The starting design was an antibody Fv seated against cold shock protein CspB from Bacillota, with loops from both chains at the interface.

Target: MQGKVKWFNPEKGYGFIEREDGKDVFVHFSAIQEEGFKTLAEGQEVEFDIVEGPRGPQAANVIKC

Starting design: VH: EVQLVQSGPEVKKPGASIKVSCRASGYSSNMVDATWVRQAPGQGLEWMGWINSKYGLSNSAQKFQGRVTMTTDTSTSTAYMEVRSLRSDDTAVYYCARHGEERPSGSGLAYWGQGTLVTVSS VL: DIVMTQSPLSLPVTLGQPASISCRSSRGSLNEYGDALLNWFQQRPGQSPRRLIHNASKRASGVPDRFSGSGSRTDFTLKISRVEAEDVGVYYCMQALNGAWTFGQGTKVEIK

Co-folded model of the target and the binder:
């Protein structure tokens, strides 16, 4: 599915993606599919999956568009 | 004005534990996160860990994993850091710090407490 | 583990003259985004640290413009254009990377 990054804290490595339906989903840096420093910027368009995490739904396989 | 005020100095014996408190004031919201840094006498700064209890997230340096617990109490705007199984080389000044409100900065070290001296000696 | 190496570790300076402190990360592979997460701190004698620079080059609020940060990837520099007496203290770089944070050893600045 697609969404936009609502905010991301690159020092702590987490943030939230706003989904198409307006609901937020948690994203951890380890879900970002890129080498080197894994980060997102506010407003970045992304594709991702939703999986069950230890605290409920979270983003997985996050790809910058 | 944002202030971080820490608990007073303590002397502990090896094997004991210490719990340092850090109370925030002057923020527009209750404190829900903190970063902990220590400094042994005559030494440099050493990152211990950070906590954000709103999202159930924390991380600590590998050398402290298993010995350090970080918690927060939003009703009192207070963060806590506990070190168990104290050794003499845990003698240090322990600082709490918190990030600023500016964007896009995520630095959790914009505001610092006054430090808490913990002395571990037999 | 990432190691942040500062040079020099001791820096005697003359009032009014420039000073420069280097910080190098052991992770050469930080070259894509690592410069955005480099911070500099000042610790005056007997005081808590204070933030000088964040995101490699951005001065924190209230920091005089004689302080500047630069660099990218693995090599970073803090400069003081004209050293003043109040600049005595220990300066630390710190890199924050996806939840794990590392300080340099510190550079002690003294007036000679």
């Amino acid at each position: 599915m697609q969404g936009k990054v609502k905010w991301f804290n690159p020092e702590k490595g987490y943030g939230f993606i706003e989904r198409e339906d307006g609901k937020d989903v948690f994203v951890h840096f380890s879900a970002i599919q890129e080498e080197g420093f894994k980060t997102l910027a506010e407003g970045q368009e992304v594709e991702f999956d939703i999986v069950e995490g230890p605290r409920g739904p979270q983003a997985a396989n996050v790809i910058k568009c | 004005e944002v202030q971080l005020v820490q608990s007073g100095p303590e002397v502990k014996k090896p094997g004991a534990s210490i719990k340092v408190s850090c109370r925030a004031s002057g923020y527009s919201s209750n404190m829900v996160d903190a970063t902990w840094v220590r400094q042994a006498p005559g030494q440099g700064l050493e990152w211990m860990g950070w906590i954000n209890s709103k999202y159930g997230l924390s991380n600590s340096a590998q050398k402290f994993q298993g010995r350090v617990t970080m918690t927060t109490d939003t009703s009192t705007s207070t963060a806590y850091m506990e070190v168990r199984s104290l050794r003499s080389d845990d003698t240090a000044v322990y600082y709490c710090a918190r990030h600023g409100e500016e964007r896009p900065s995520g630095s959790g070290l914009a505001y610092w407490g006054q430090g808490t001296l913990v002395t571990v000696s037999s | 583990d990432i190691v942040m190496t500062q040079s020099p570790l001791s820096l005697p300076v003359t009032l009014g003259q420039p000073a420069s402190i280097s910080c190098r990360s052991s992770r050469g592979s930080l070259n894509e985004y690592g410069d955005a997460l480099l911070n500099w701190f000042q610790q005056r004698p007997g005081q808590s640290p204070r933030r000088l620079i964040h995101n490699a080059s951005k001065r924190a609020s209230g920091v005089p413009d004689r302080f500047s940060g630069s660099g990218s990837r693995t090599d970073f520099t803090l400069k003081i254009s004209r050293v003043e007496a109040e600049d005595v203290g220990v300066y630390y770089c710190m890199q924050a990377l996806n939840g794990a944070w590392t300080f340099g050893q510190g550079t002690k600045v003294e007036i000679k």

All structures were modelled, and the binding outcomes were predicted from them rather than measured. Binder residues carry H: or L: and are numbered sequentially along the heavy or light chain; target residues have no prefix.

In CDR-H2, H:W50, H:Y55 and H:L57 covered an aromatic patch formed by W7, Y14, F16 and F26. CDR-H3 and CDR-L3 met at E11, in the loop running from P10 to K12, while H:D33 formed a salt bridge with K12. The light chain also reached F29, F37 and the K38 backbone.

With H:N52→D + H:G108→V present, the binder's predicted hold on the target tightened greatly. In CDR-H2, H:D52 kept the asparagine's hydrogen bond to Y14, and its negative charge took over the K12 salt bridge from H:D33. In CDR-H3, valine traded glycine's backbone hydrogen bond to E11 for packing against that residue. Either change could have driven the gain, and both were carried forward as the current lead.

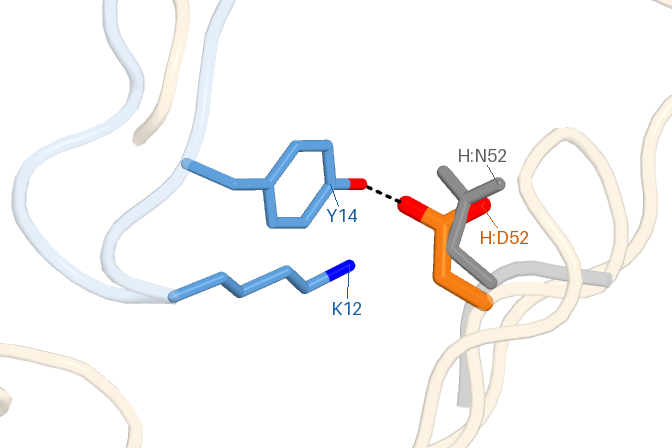
H:N52→D beside K12 and Y14, with the old side chain gray, the new one orange and target residues blue. Here and below, any dashes link polar atoms that lie close in one sampled model; the text counts only contacts that most of the models share.

Mutant L:N98→Q behaved in the model as a weaker binder than the current lead. In CDR-L3, glutamine retained the contacts with P10, F29, F37 and K38, but lost the backbone hydrogen bond to E11 and the fit against G13. Its extra methylene may have nudged the two loops apart.

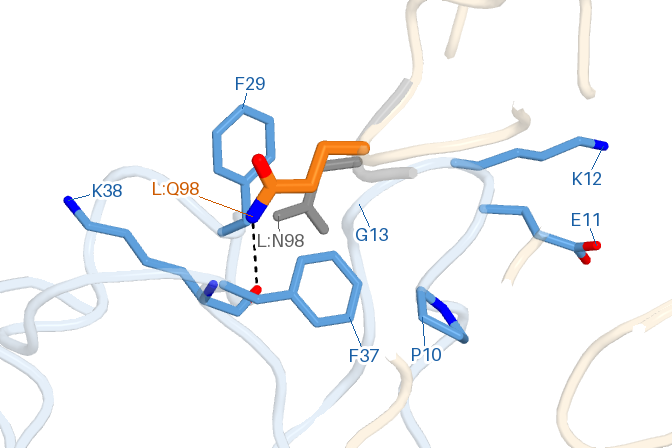
L:N98→Q among P10 to G13, F29, F37 and K38.

Carrying H:Y55→R + L:L30→S + L:L37→I, the binder was severely impaired in predicted binding. Arginine stayed against Y14 and F16 and made a backbone hydrogen bond to the target's R55, but gave up tyrosine's contact with W7. Both CDR-L1 positions lost touch with F37, and the H:D52 salt bridge disappeared. Poorer cover of aromatic residues on both sides of the site was a plausible cause.

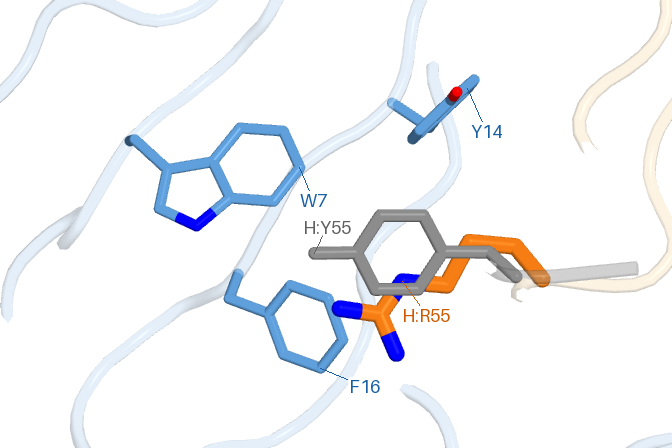
H:Y55→R with W7, Y14 and F16.

For the H:W50→Y + L:Y33→R mutant, the interface was computed to bind worse. The broad indole of H:W50 had rested on K12 and Y14, whereas the smaller tyrosine only grazed K12. In CDR-L1, arginine found no stable partner, although the original tyrosine had brushed acidic E42. L:W101 also lost its packing against E11 and K12, and the return of the H:D33 salt bridge apparently did not compensate.

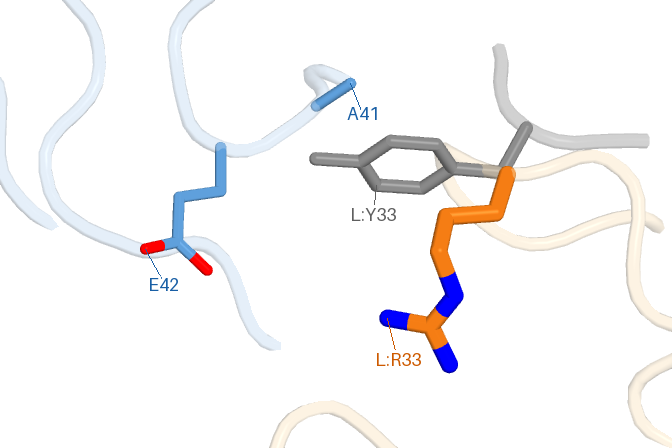
L:Y33→R with A41 and E42.

As a result of H:G106→P + L:G99→W, predicted affinity fell sharply. H:G106 had lightly touched E11, and L:G99 had shared a backbone hydrogen bond with it. The mutant could not be placed reliably, so its contacts were unknown. Proline restricts the backbone and tryptophan needs room; either might have disrupted a loop that relied on glycine.

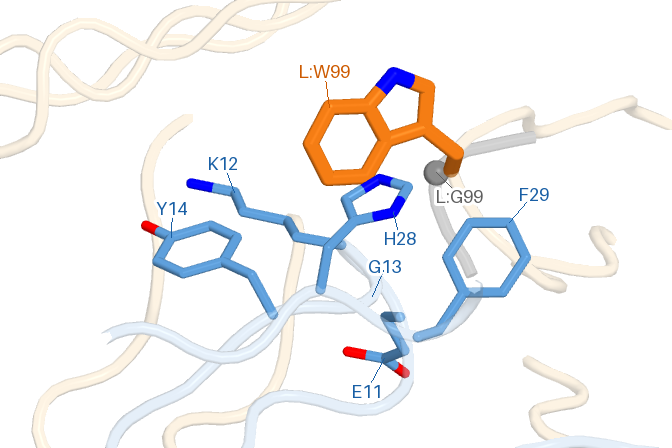
L:G99→W with E11 to Y14, H28 and F29.

Between the current lead and L:L97→Y, the better predicted binder was the mutant. Tyrosine preserved leucine's contact with F37 and added a hydrogen bond to the K38 backbone, suggesting that this CDR-L3 site suited a ring with a polar tip. Nearby, L:L30 settled against F37 as L:N98 left it, and L:E32 gained a hydrogen bond to T39. This mutant became the current lead.

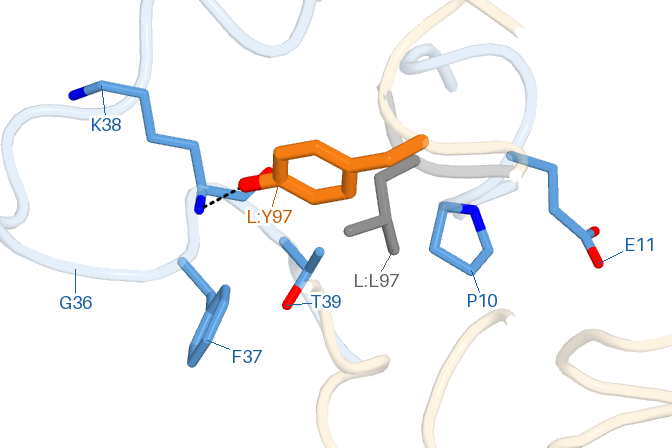
L:L97→Y with P10, E11 and G36 to T39.

With H:P104→T + L:Y97→I + L:N98→Q in place, the modelled hold loosened. Threonine lost proline's faint contacts with F8 and P10. Both CDR-L3 replacements lay against F37, but neither hydrogen-bonded to the K38 backbone as their predecessors had. That loss may have mattered, though L:N98→Q had already been unfavorable alone with its K38 bond intact.

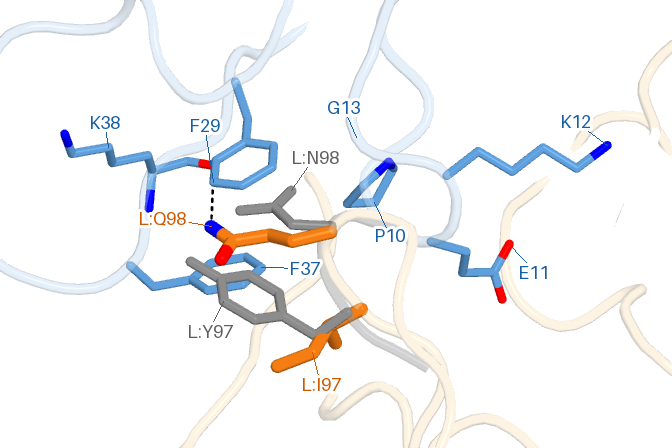
L:Y97→I and L:N98→Q among P10 to G13, F29, F37 and K38.

Mutant L:Y97→I + L:W101→F came out as a poorer predicted binder. Isoleucine again kept F37 while giving up the K38 hydrogen bond. Farther along CDR-L3, tryptophan had pressed against E11 and K12 and bonded to the E11 backbone; phenylalanine, smaller and without a ring NH, only skimmed them. The cost could not be assigned to either mutation.

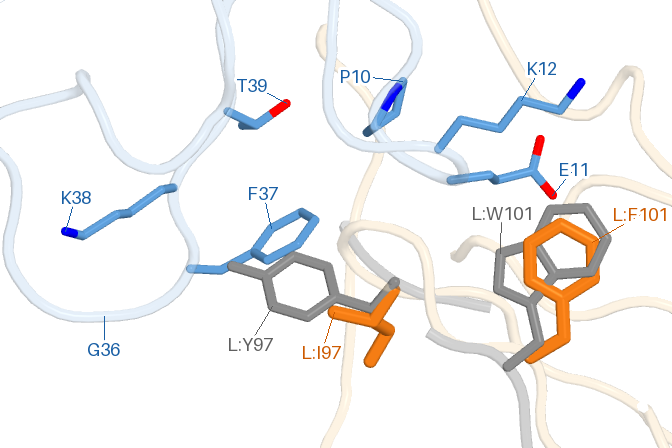
L:Y97→I and L:W101→F with P10 to K12 and G36 to T39.

Carrying L:R27→K, the binder was essentially unchanged in predicted binding. Neither side chain at this CDR-L1 position made lasting contact with the target, and the positive charge was conserved. The mutation was not kept.

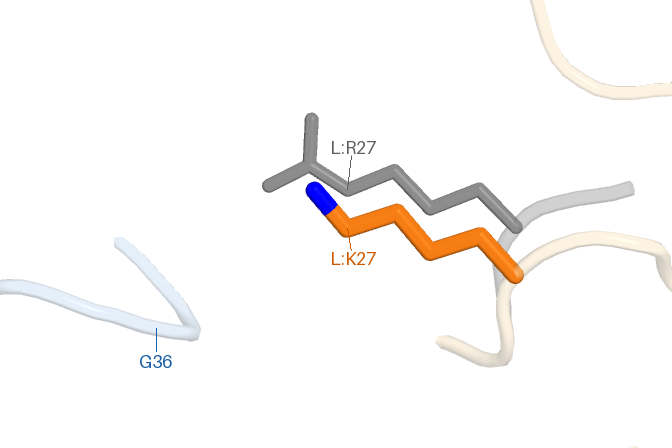
L:R27→K shown with G36.

For H:L57→V + H:E102→P + L:W101→F, the interface was predicted to bind better. The shorter valine still reached Y14 and F26. H:P102, like the glutamate before it, had no stable target contact, but it may have stiffened CDR-H3. Phenylalanine stayed against E11 while losing the hydrogen bond and the K12 contact, and L:L37 gained packing with E11 and F37. The contacts did not clearly explain the improvement. All three mutations entered the current lead.

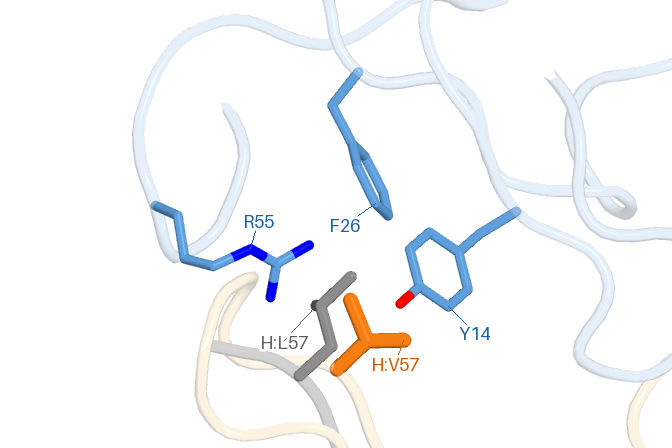
H:L57→V with Y14, F26 and R55.

Following H:V57→T + L:G99→D, computed affinity dropped steeply, and no trustworthy arrangement of the complex emerged. Threonine introduced a hydroxyl where valine had met Y14 and F26. Aspartate added bulk and negative charge where glycine had just reached E11, K12, G13 and F29. Crowding at L:G99 would fit the earlier tryptophan result too, but neither replacement was tested alone.

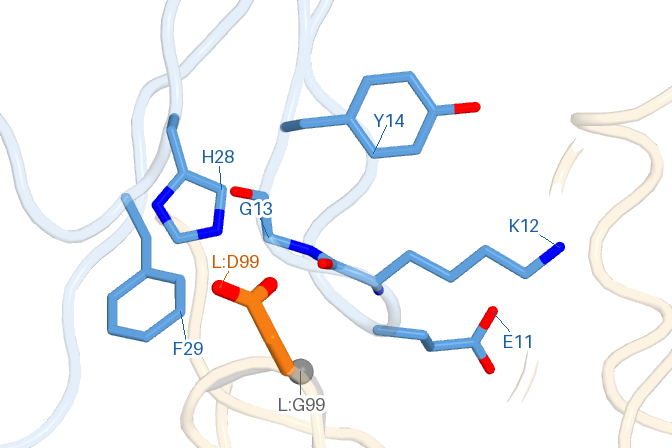
L:G99→D laid onto the earlier design's pose, with E11 to Y14, H28 and F29.

Of the current lead and the L:G28→D + L:L37→M mutant, the lead was expected to bind better. Both mutations lay in CDR-L1. Aspartate remained at the fringe of F37, as glycine had been, and methionine met P10, E11 and F37 just as leucine had. These contacts left the decline unexplained.

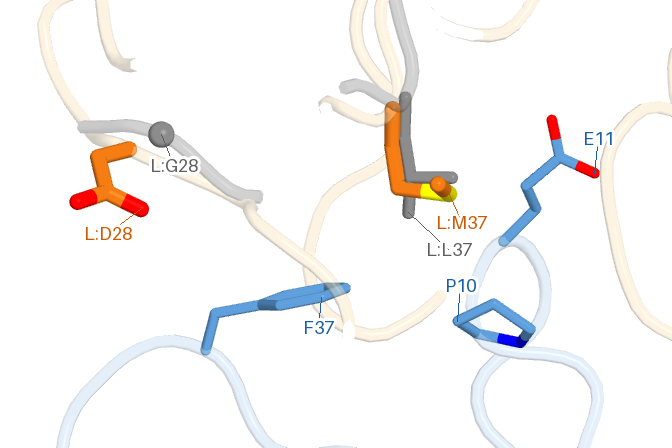
L:G28→D and L:L37→M with P10, E11 and F37.

Once L:N31→D + L:A96→N + L:Y97→L were present, the predicted hold loosened greatly. L:D31 still brushed P10, and L:N96 still lay against E11. Leucine kept the F37 packing but lost tyrosine's contact with G36 and its hydrogen bond, which in this lead went to the F37 backbone. Undoing an earlier gain probably contributed, though the other mutations may have added to the loss.

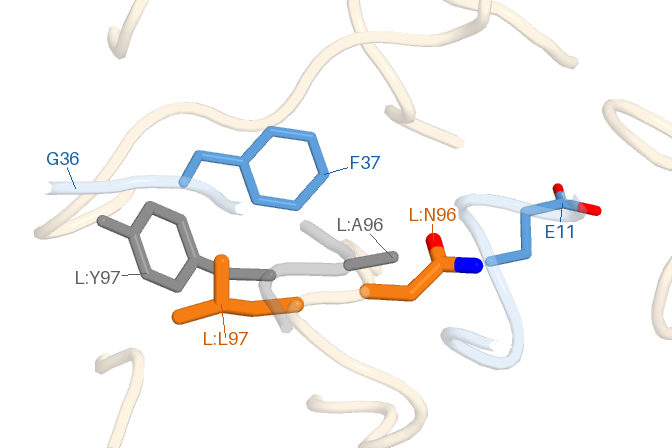
L:A96→N and L:Y97→L with E11, G36 and F37.

Mutant L:S29→D was modelled as a weaker binder. The CDR-L1 serine had nestled against F37, whereas aspartate hardly reached it, perhaps because a carboxylate prefers water to an aromatic face. Across the interface, H:G56 lost its backbone hydrogen bond to R55, while H:H99 gained contact with K12.

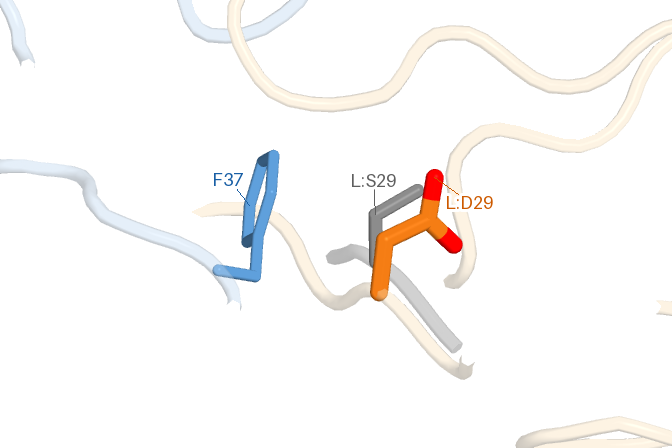
L:S29→D beside F37.

With H:P104→H, predicted binding stayed about level with the current lead. The CDR-H3 proline had rested against W7 and N9; histidine made only glancing contact with N9, E11 and E42. The proline's packing therefore seemed dispensable, but the mutation offered no advantage and was left out.

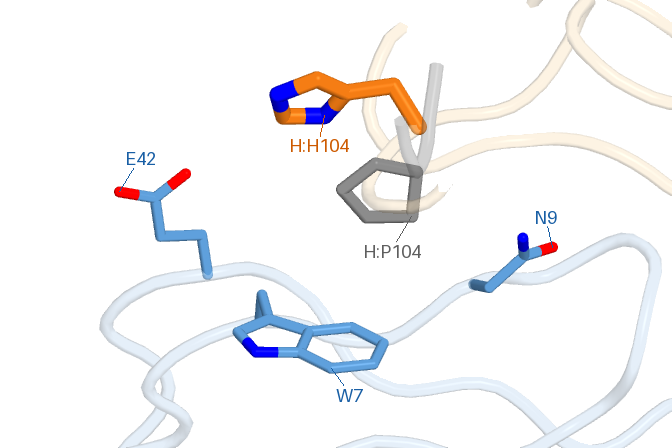
H:P104→H with W7, N9 and E42.

The best design overall carried H:N52→D + H:L57→V + H:E102→P + H:G108→V + L:L97→Y + L:W101→F. It was predicted to bind far better than the starting design, with a confidently modelled interface.

Final design: VH: EVQLVQSGPEVKKPGASIKVSCRASGYSSNMVDATWVRQAPGQGLEWMGWIDSKYGVSNSAQKFQGRVTMTTDTSTSTAYMEVRSLRSDDTAVYYCARHGEPRPSGSVLAYWGQGTLVTVSS VL: DIVMTQSPLSLPVTLGQPASISCRSSRGSLNEYGDALLNWFQQRPGQSPRRLIHNASKRASGVPDRFSGSGSRTDFTLKISRVEAEDVGVYYCMQAYNGAFTFGQGTKVEIK

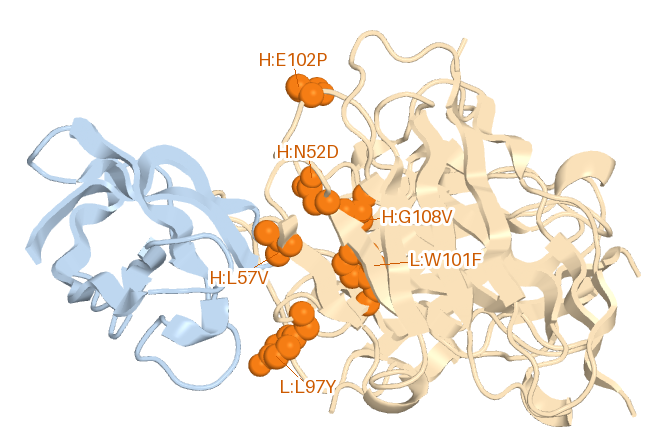
The whole final complex, with the target pale blue, the binder pale orange and side chains that differ from the start as orange spheres.

Taken together, the predictions favored a binder that covered both aromatic regions of CspB and fitted closely around the loop at E11. On the heavy chain, that meant large rings at H:W50 and H:Y55, a nonpolar side chain at H:V57, and a short hydrogen-bond acceptor at H:D52 facing Y14. The latter's K12 salt bridge did not persist in the final model. H:V108, L:L37, L:A96 and L:F101 surrounded E11 with nonpolar groups. These preferences all rested on combined mutations.

The clearest evidence came from single mutations around F37, where the predictions favored a hydrogen-bonding aromatic at L:Y97, the shorter amide at L:N98 and a small neutral residue at L:S29. They argued against lengthening L:N98 or placing an acid at L:S29 and, less directly, against replacing L:G99 with a bulky or charged residue or thinning the aromatic cover of CDR-H2.